The target is a bacterial tetratricopeptide repeat protein, a type of protein built from stacked helices. Its site is mostly helical, with hydrophobic side chains flanked by charged ones, and the binder is a nanobody.

Target sequence: MKNELLSQKIVDFTQKAKALMLNGNYQASINKYKEALDLLGEKAMNSKYAVMLFSGIGEIYFLQKKWEDALEYYGYAVNSDGGLGEPLIHLRLGQLRFELGHIEKAKDELLRAYMGGGDLMFKGEDPKYFQIICEIVCKASST

Starting nanobody: DVQLVESGGGLVQPGGSLRLSCAASESTIRGYYMAWYRQGPGEQRELVAVITPGDSEIYADSVKGRFTISRDNAKNMVYLLMSNLRPEDTAVYYCNRAGEEPWGQGTQVTVSS

Folding the sequences together gives this model.
Amino acid sequence: MKNELLSQKIVDFTQKAKALMLNGNYQASINKYKEALDLLGEKAMNSKYAVMLFSGIGEIYFLQKKWEDALEYYGYAVNSDGGLGEPLIHLRLGQLRFELGHIEKAKDELLRAYMGGGDLMFKGEDPKYFQIICEIVCKASST
Amino acid sequence: DVQLVESGGGLVQPGGSLRLSCAASESTIRGYYMAWYRQGPGEQRELVAVITPGDSEIYADSVKGRFTISRDNAKNMVYLLMSNLRPEDTAVYYCNRAGEEPWGQGTQVTVSS
């Protein structure tokens, strides 16, 4: 498949997936992301689109509070090319670990999100997630 | 009550290296999150590096690839190996154990061209 055609199809599927998600059609949105992943084939995790596609699916499961499914897909995202060190991915992994009762792993991931993206990563999120790392990061403030 | 003393700072040229030490006494560092912070002139104190109880290392983006945090639980020591230093690394560096209120005196690192 020509790179230009592949790129255009990925963009097309992603736009449709986002529209479906915003309308609350979660499974249809997930299906569009999976159609895009199918175009990438068995080497999807090596693609420059992988982080965005897996995170898209992970986010839909996260919005539904399907913690285990979300963790699976954010796990794919972090292991994809360019995923490790991305603050949003680590924020979501930390939140998911927290919800699943894996508190030490949650602290690790939330610290990675904070140290990569700062306070802004936690703006609008439930305060409980920031609270478990506060003993470390709240010490950073000084006059 | 853990007591922490930072040392190893100094004046270096850009591109240089320093190794900071944090000696703990009166209590152990084993099983605790240990961290290095720094405060530059007129700046807020910022978190630089963390070492977890399981020895995972976490770094601020500004120092990734240049700084290495480590610890020696038997000697009750924490270290920060700094390489390829830049003028913006100029700061007083502090070590701390999670949950402890008092800061030590810190150790001054000055990177001057």

Numbering is sequential along each chain and follows no antibody scheme. The site spans target residues Glu104 to Gly116 and Glu135 to Thr143; all residues named below with lower numbers belong to the binder. Structures and binding effects here are model predictions, and experiments might show otherwise. Each mutant is compared with the baseline, the best design so far.

## Mutant 1

S56N+Y59F+G99D is expected to improve binding. In CDR2, Ser56 only grazes target Asp108 and Arg112, whereas the longer Asn56 donates a hydrogen bond to Asp108. Phe59 stays marginal to target Met115, and Asp99 in CDR3 lies lightly against target Lys139, to which the Ala98 backbone gains a hydrogen bond. The new bonds plausibly help, though no replacement is tested alone. All three enter the baseline.

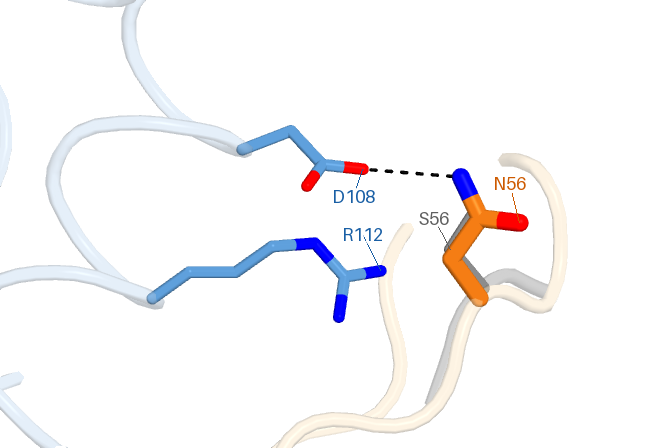
S56N beside target Asp108 and Arg112, with the old side chain gray, the new one orange and target residues blue. Each close-up shows one of several predicted models, with close polar atoms joined by dashes; the description keeps to bonds found in a majority of the models.

## Mutant 2

The N56R+I58S variant probably binds the target far worse, and no reliable complex is predicted. In the baseline, Asn56 bonds to Asp108 and Ile58 packs against target Leu111, Arg112 and Met115. Serine is too small and polar to reproduce that packing, while arginine may be repelled by Arg112.

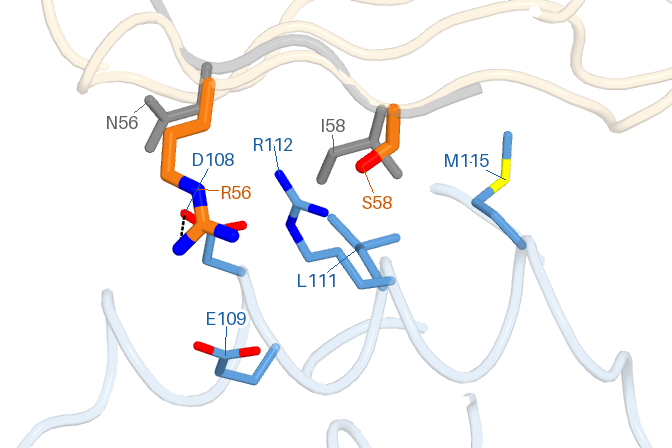
I58S and N56R near target Asp108, Leu111, Arg112 and Met115.

## Mutant 3

The Y33S+N96D+D99W variant loses much of its predicted affinity and has no dependable pose. Tyr33 in CDR1 normally hydrogen-bonds to target Glu104 and packs against Lys107, Leu111 and Ile136, a reach that serine lacks. The mutant also alters Asn96, a hydrogen-bond partner of Lys139, and puts a bulky ring at peripheral position 99, so the cause is ambiguous.

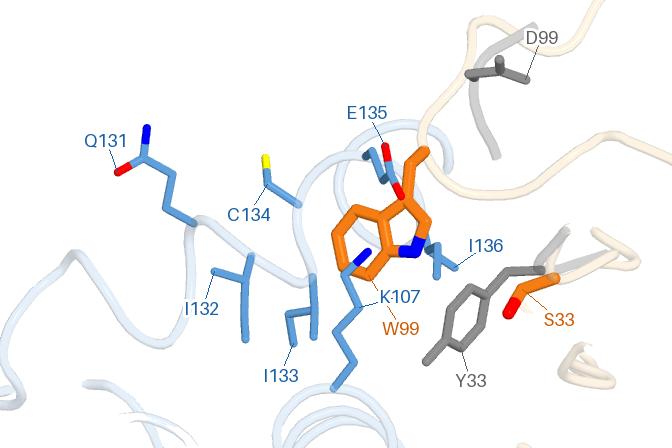
Y33S and D99W laid onto the baseline pose, near target Lys107, Glu135 and Ile136.

## Mutant 4

If the binder takes on Y33W+P53V+E57L, its engagement with the target will likely be severely impaired. The model cannot place it with confidence. Tryptophan is aromatic but wider than tyrosine, and lacks the hydroxyl that suits Glu104. Pro53 and Glu57 only brush Glu104 and Arg112, respectively, although replacing them could reshape CDR2.

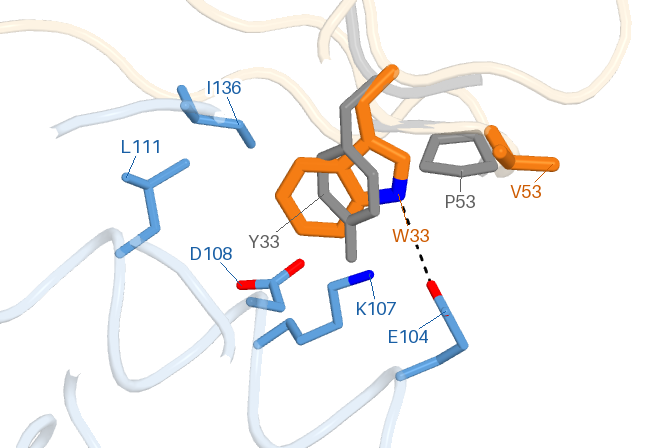
Y33W and P53V near target Glu104, Lys107, Leu111 and Ile136.

## Mutant 5

For A35N+R97K+D99P, the predicted binding verdict is strongly unfavorable, with no credible pose. Ala35 in CDR1 sits at the edge of Ile136, where a larger polar group may fit poorly. Arg97 bonds to Lys139 through its backbone, which lysine could also do, but a proline two residues away may bend CDR3 out of position.

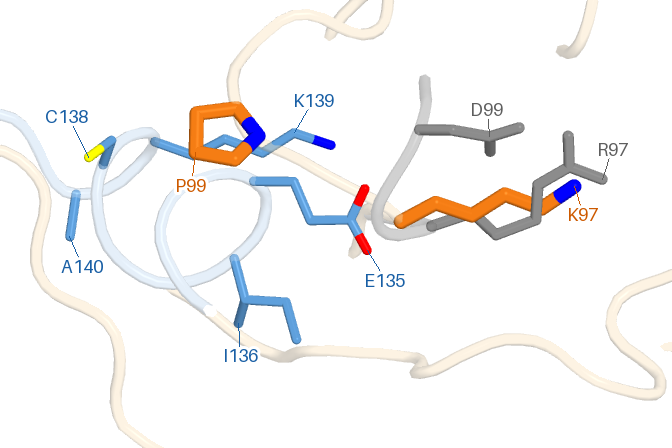
D99P and R97K laid onto the baseline pose, near target Glu135, Ile136 and Lys139.

## Mutant 6

With N56S+E57P+I58G, predicted binding goes down sharply and the pose becomes uncertain. Serine gives up the amide that bonds to Asp108, proline constrains the CDR2 backbone, and glycine leaves no side chain to cover Leu111 and Met115. Since the starting design docks with Ser56, the other two replacements are the likelier causes.

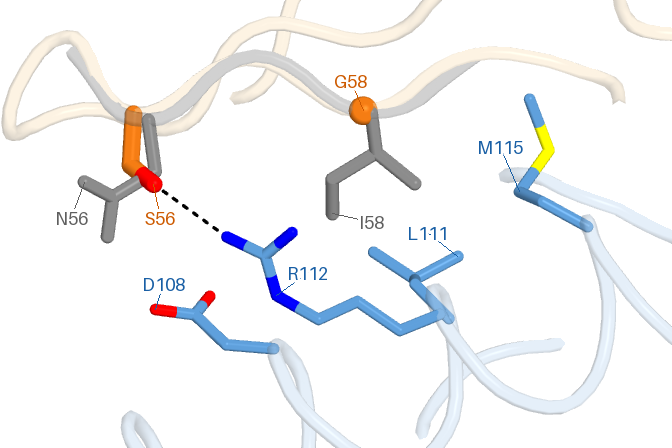
I58G and N56S near target Asp108, Leu111, Arg112 and Met115.

## Mutant 7

N56G+F59Y+A98G is expected to leave binding about as it is. Gly56 loses the Asp108 bond and only skims Arg112, while Tyr59 is as marginal to Met115 as Phe59. Gly98 gives up alanine's packing on target Glu135 and its backbone bond to Lys139. These contacts appear dispensable, unless the replacements offset one another. The baseline is unchanged.

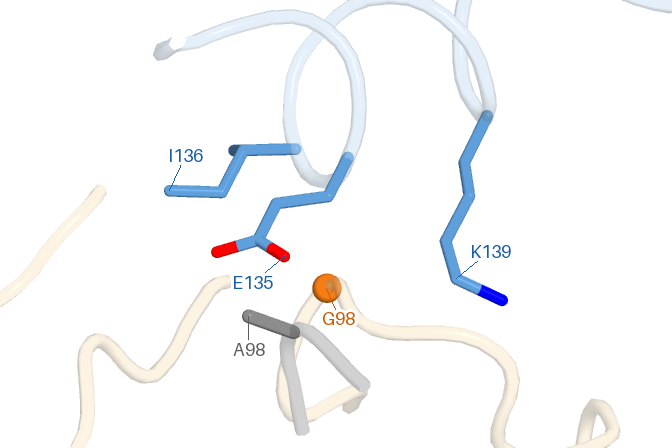
A98G beside target Glu135, Ile136 and Lys139.

## Mutant 8

The Y33W+A98H variant probably binds far worse, and no trustworthy pose emerges. Tryptophan again displaces the tyrosine that bridges Glu104 and the hydrophobic patch, while histidine puts a ring where a methyl group meets Glu135. Two poor results with Trp33 make it suspect, but neither isolates it.

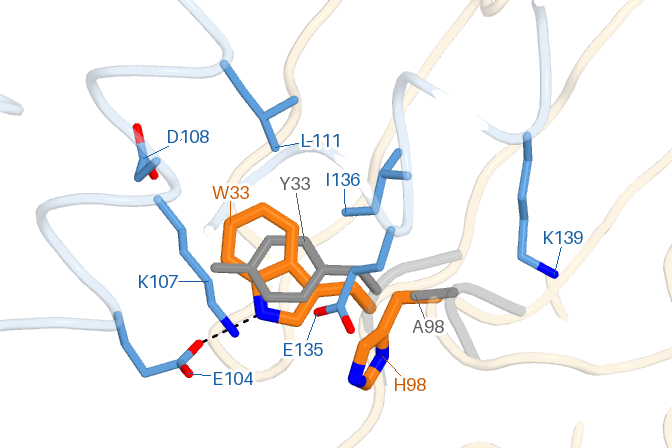
Y33W and A98H near target Glu104, Leu111, Glu135, Ile136 and Lys139.

## Mutant 9

The F59H+R97Y+E100K variant suffers a large loss of predicted affinity, although it still docks. His59 remains marginal to Met115. Positions 97 and 100 both lose their backbone bonds to Lys139, Glu101 gains one, and Val50 stops packing on Met115. Exchanging an acid for lysine near the target's own lysine may repel it and shift CDR3.

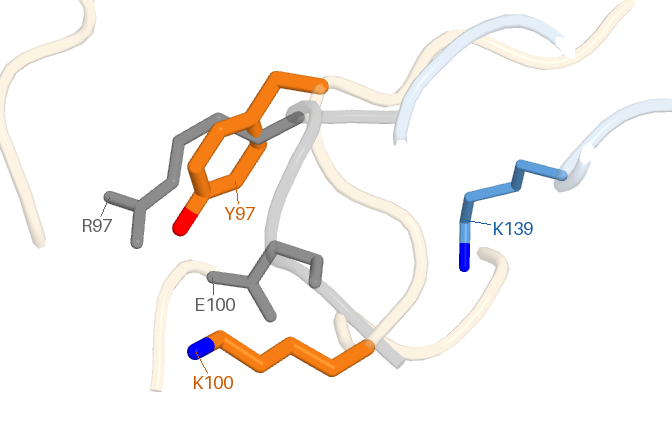
E100K and R97Y near target Lys139.

## Mutant 10

If the binder takes on N96V+R97D, its engagement will likely be impaired. Val96 packs against Lys139 but has no amide to preserve asparagine's hydrogen bond. Asp97 retains the backbone bond despite the charge reversal. Framework Leu47 also loses its packing on Ile136, suggesting that the effect spreads beyond CDR3.

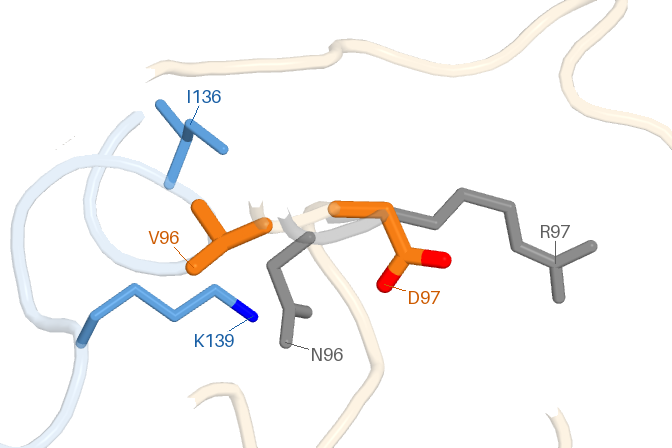
N96V and R97D near target Ile136 and Lys139.

## Mutant 11

For A35E+R97E, the modelled verdict on binding is strongly unfavorable, and the complex is no longer well defined. Glu35 brings a charge next to hydrophobic Ile136, where burial would be costly. The preceding mutant docks with an acid at 97 and keeps its bond to Lys139, so suspicion falls more on position 35.

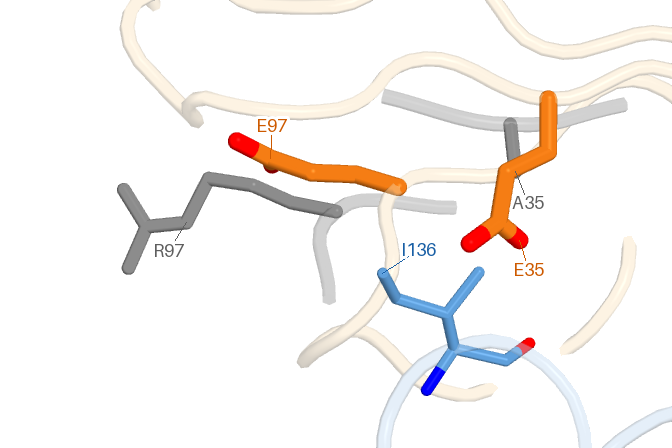
A35E and R97E near target Ile136.

## Mutant 12

With Y33G+V50Y+N96G, predicted binding falls steeply and no convincing pose remains. The glycines remove both the ring that covers Leu111 and Ile136 and the amide that bonds to Lys139. In CDR2, the compact Val50 packs on Met115, and tyrosine may overcrowd that contact.

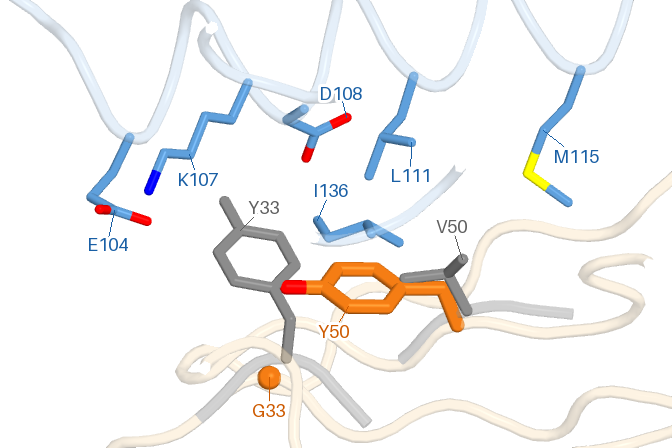
V50Y and Y33G near target Glu104, Leu111, Met115 and Ile136.

## Mutant 13

N56D+E100D is expected to improve binding. Asp56 trades the hydrogen bond to Asp108 for a salt bridge with Arg112, at the price of lying close to Asp108's like charge. Tyr33 gains a hydrogen bond to Asp108, while the shorter Asp100 loses steady contact with the target. The gains apparently outweigh the costs, and both replacements join the baseline.

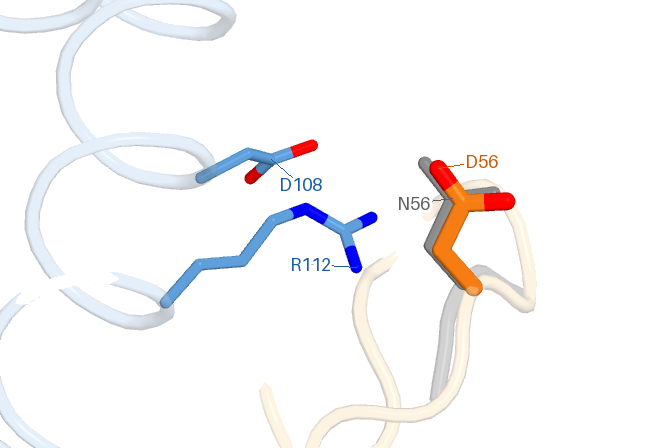
N56D beside target Asp108 and Arg112.

## Mutant 14

The E57Y+I58Y+A98Y variant probably binds far worse, with no pose the model can settle on. Ile58 fits against Leu111, Arg112 and Met115, Ala98 now packs on Glu135 and Ile136, and Glu57 is peripheral. Large rings at the two packed positions may hold the surfaces apart.

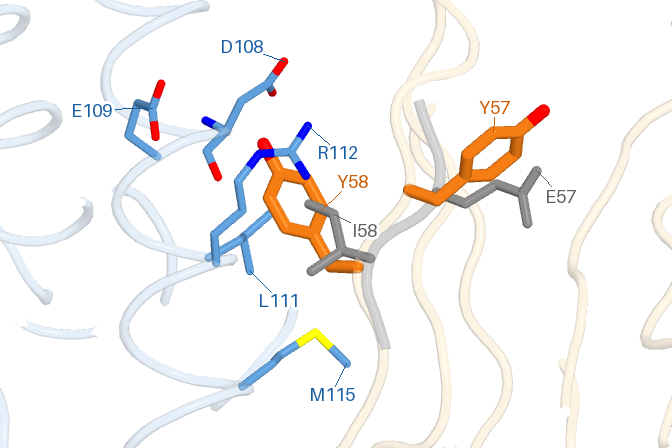
I58Y and E57Y laid onto the baseline pose, near target Asp108, Leu111, Arg112 and Met115.

## Mutant 15

The D56N+A98G+E101S variant gains predicted affinity. Asn56 gives up the salt bridge but removes the charge conflict and regains its bond to Asp108, while the Glu57 backbone bonds to Arg112. Gly98 makes lighter contact than alanine, and Ser101 forms a backbone bond to Lys139, which Glu101 only grazed. Tyr33 loses its bond to Asp108, and Asn96 and Arg97 lose theirs to Lys139.

With so much exchanged, the contacts do not clearly explain the gain, though glycine's flexibility may let CDR3 resettle. All three replacements are carried forward.

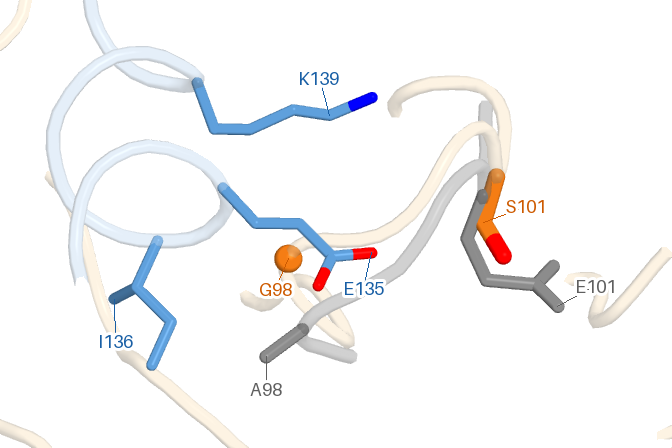
A98G and E101S near target Glu135, Ile136 and Lys139.

## Mutant 16

If the binder takes on N96K+D100Y, its engagement will likely be greatly weakened; no reliable pose is found. Asn96 now packs against Lys139, so lysine here would bring two positive charges together. Tyr100 adds bulk and removes a negative charge at the fringe of the same target residue.

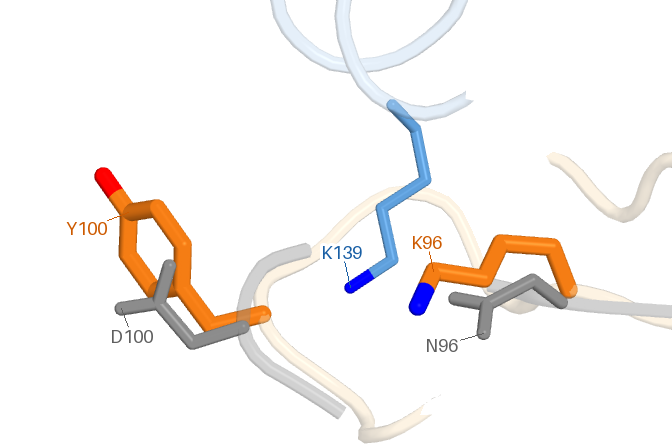
D100Y and N96K laid onto the baseline pose, near target Lys139.

## Mutant 17

For F59Y+D99S, the predicted binding verdict is unfavorable. Position 59 still just reaches Met115. Asp99 has a backbone bond to Lys139 in this baseline, whereas Ser99 bonds backbone to backbone with Glu135. Framework Arg45 loses its packing on target Ala140, and Glu57 its bond to Arg112. Since Tyr59 appears in the neutral mutant 7, losing the acid near Lys139 is the likelier cause, though unproven.

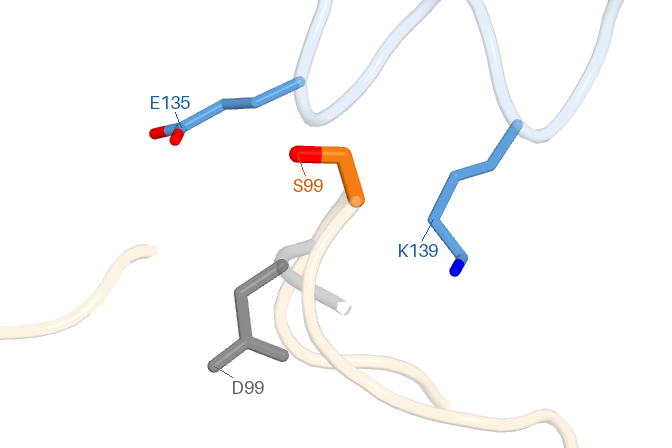
D99S beside target Glu135 and Lys139.

## What the target wants from a binder

The best design is mutant 15, which differs from the start by S56N+Y59F+A98G+G99D+E100D+E101S. It is predicted to bind far better than the starting nanobody, with moderate confidence in its interface.

Final nanobody: DVQLVESGGGLVQPGGSLRLSCAASESTIRGYYMAWYRQGPGEQRELVAVITPGDNEIFADSVKGRFTISRDNAKNMVYLLMSNLRPEDTAVYYCNRGDDSPWGQGTQVTVSS

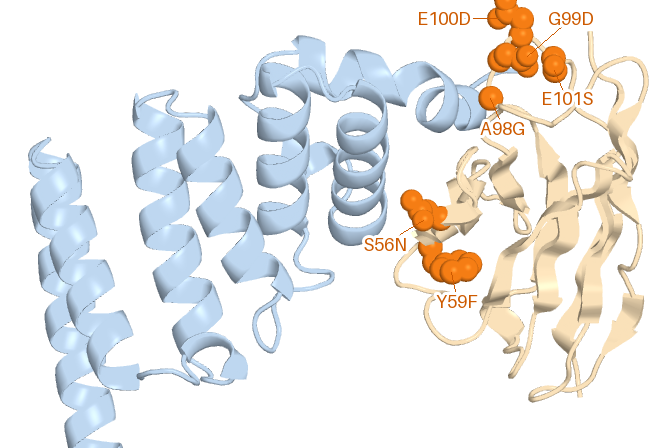
The final complex, with the target pale blue, the binder pale orange and side chains that differ from the start as orange spheres.

The predictions favor keeping the hydrophobic cover over target Leu111, Met115 and Ile136. Tyr33 supplies a ring and a hydroxyl for Glu104, while Leu47, Val50 and Ile58 supply aliphatic packing. Every mutant that replaces Tyr33 or Ile58, whether with something smaller or larger, loses its pose, although always alongside other replacements. Framework Tyr37 and Trp103, never varied, pack on Lys139 and hydrogen-bond to the Ile136 backbone and Ser142, respectively.

The polar edges allow more choice. Position 56 can use asparagine to bond with Asp108 or aspartate to pair with Arg112. Around Lys139, the predictions favor Asn96, Arg97, a small residue at 98, acids at 99 and 100, and backbone hydrogen bonds from Asp99 and Ser101. They argue against new positive charge near Lys139, larger polar side chains at 35, bulky rings at 50 or 98, and new prolines at 57 or 99, with the caution that each is seen only in combination.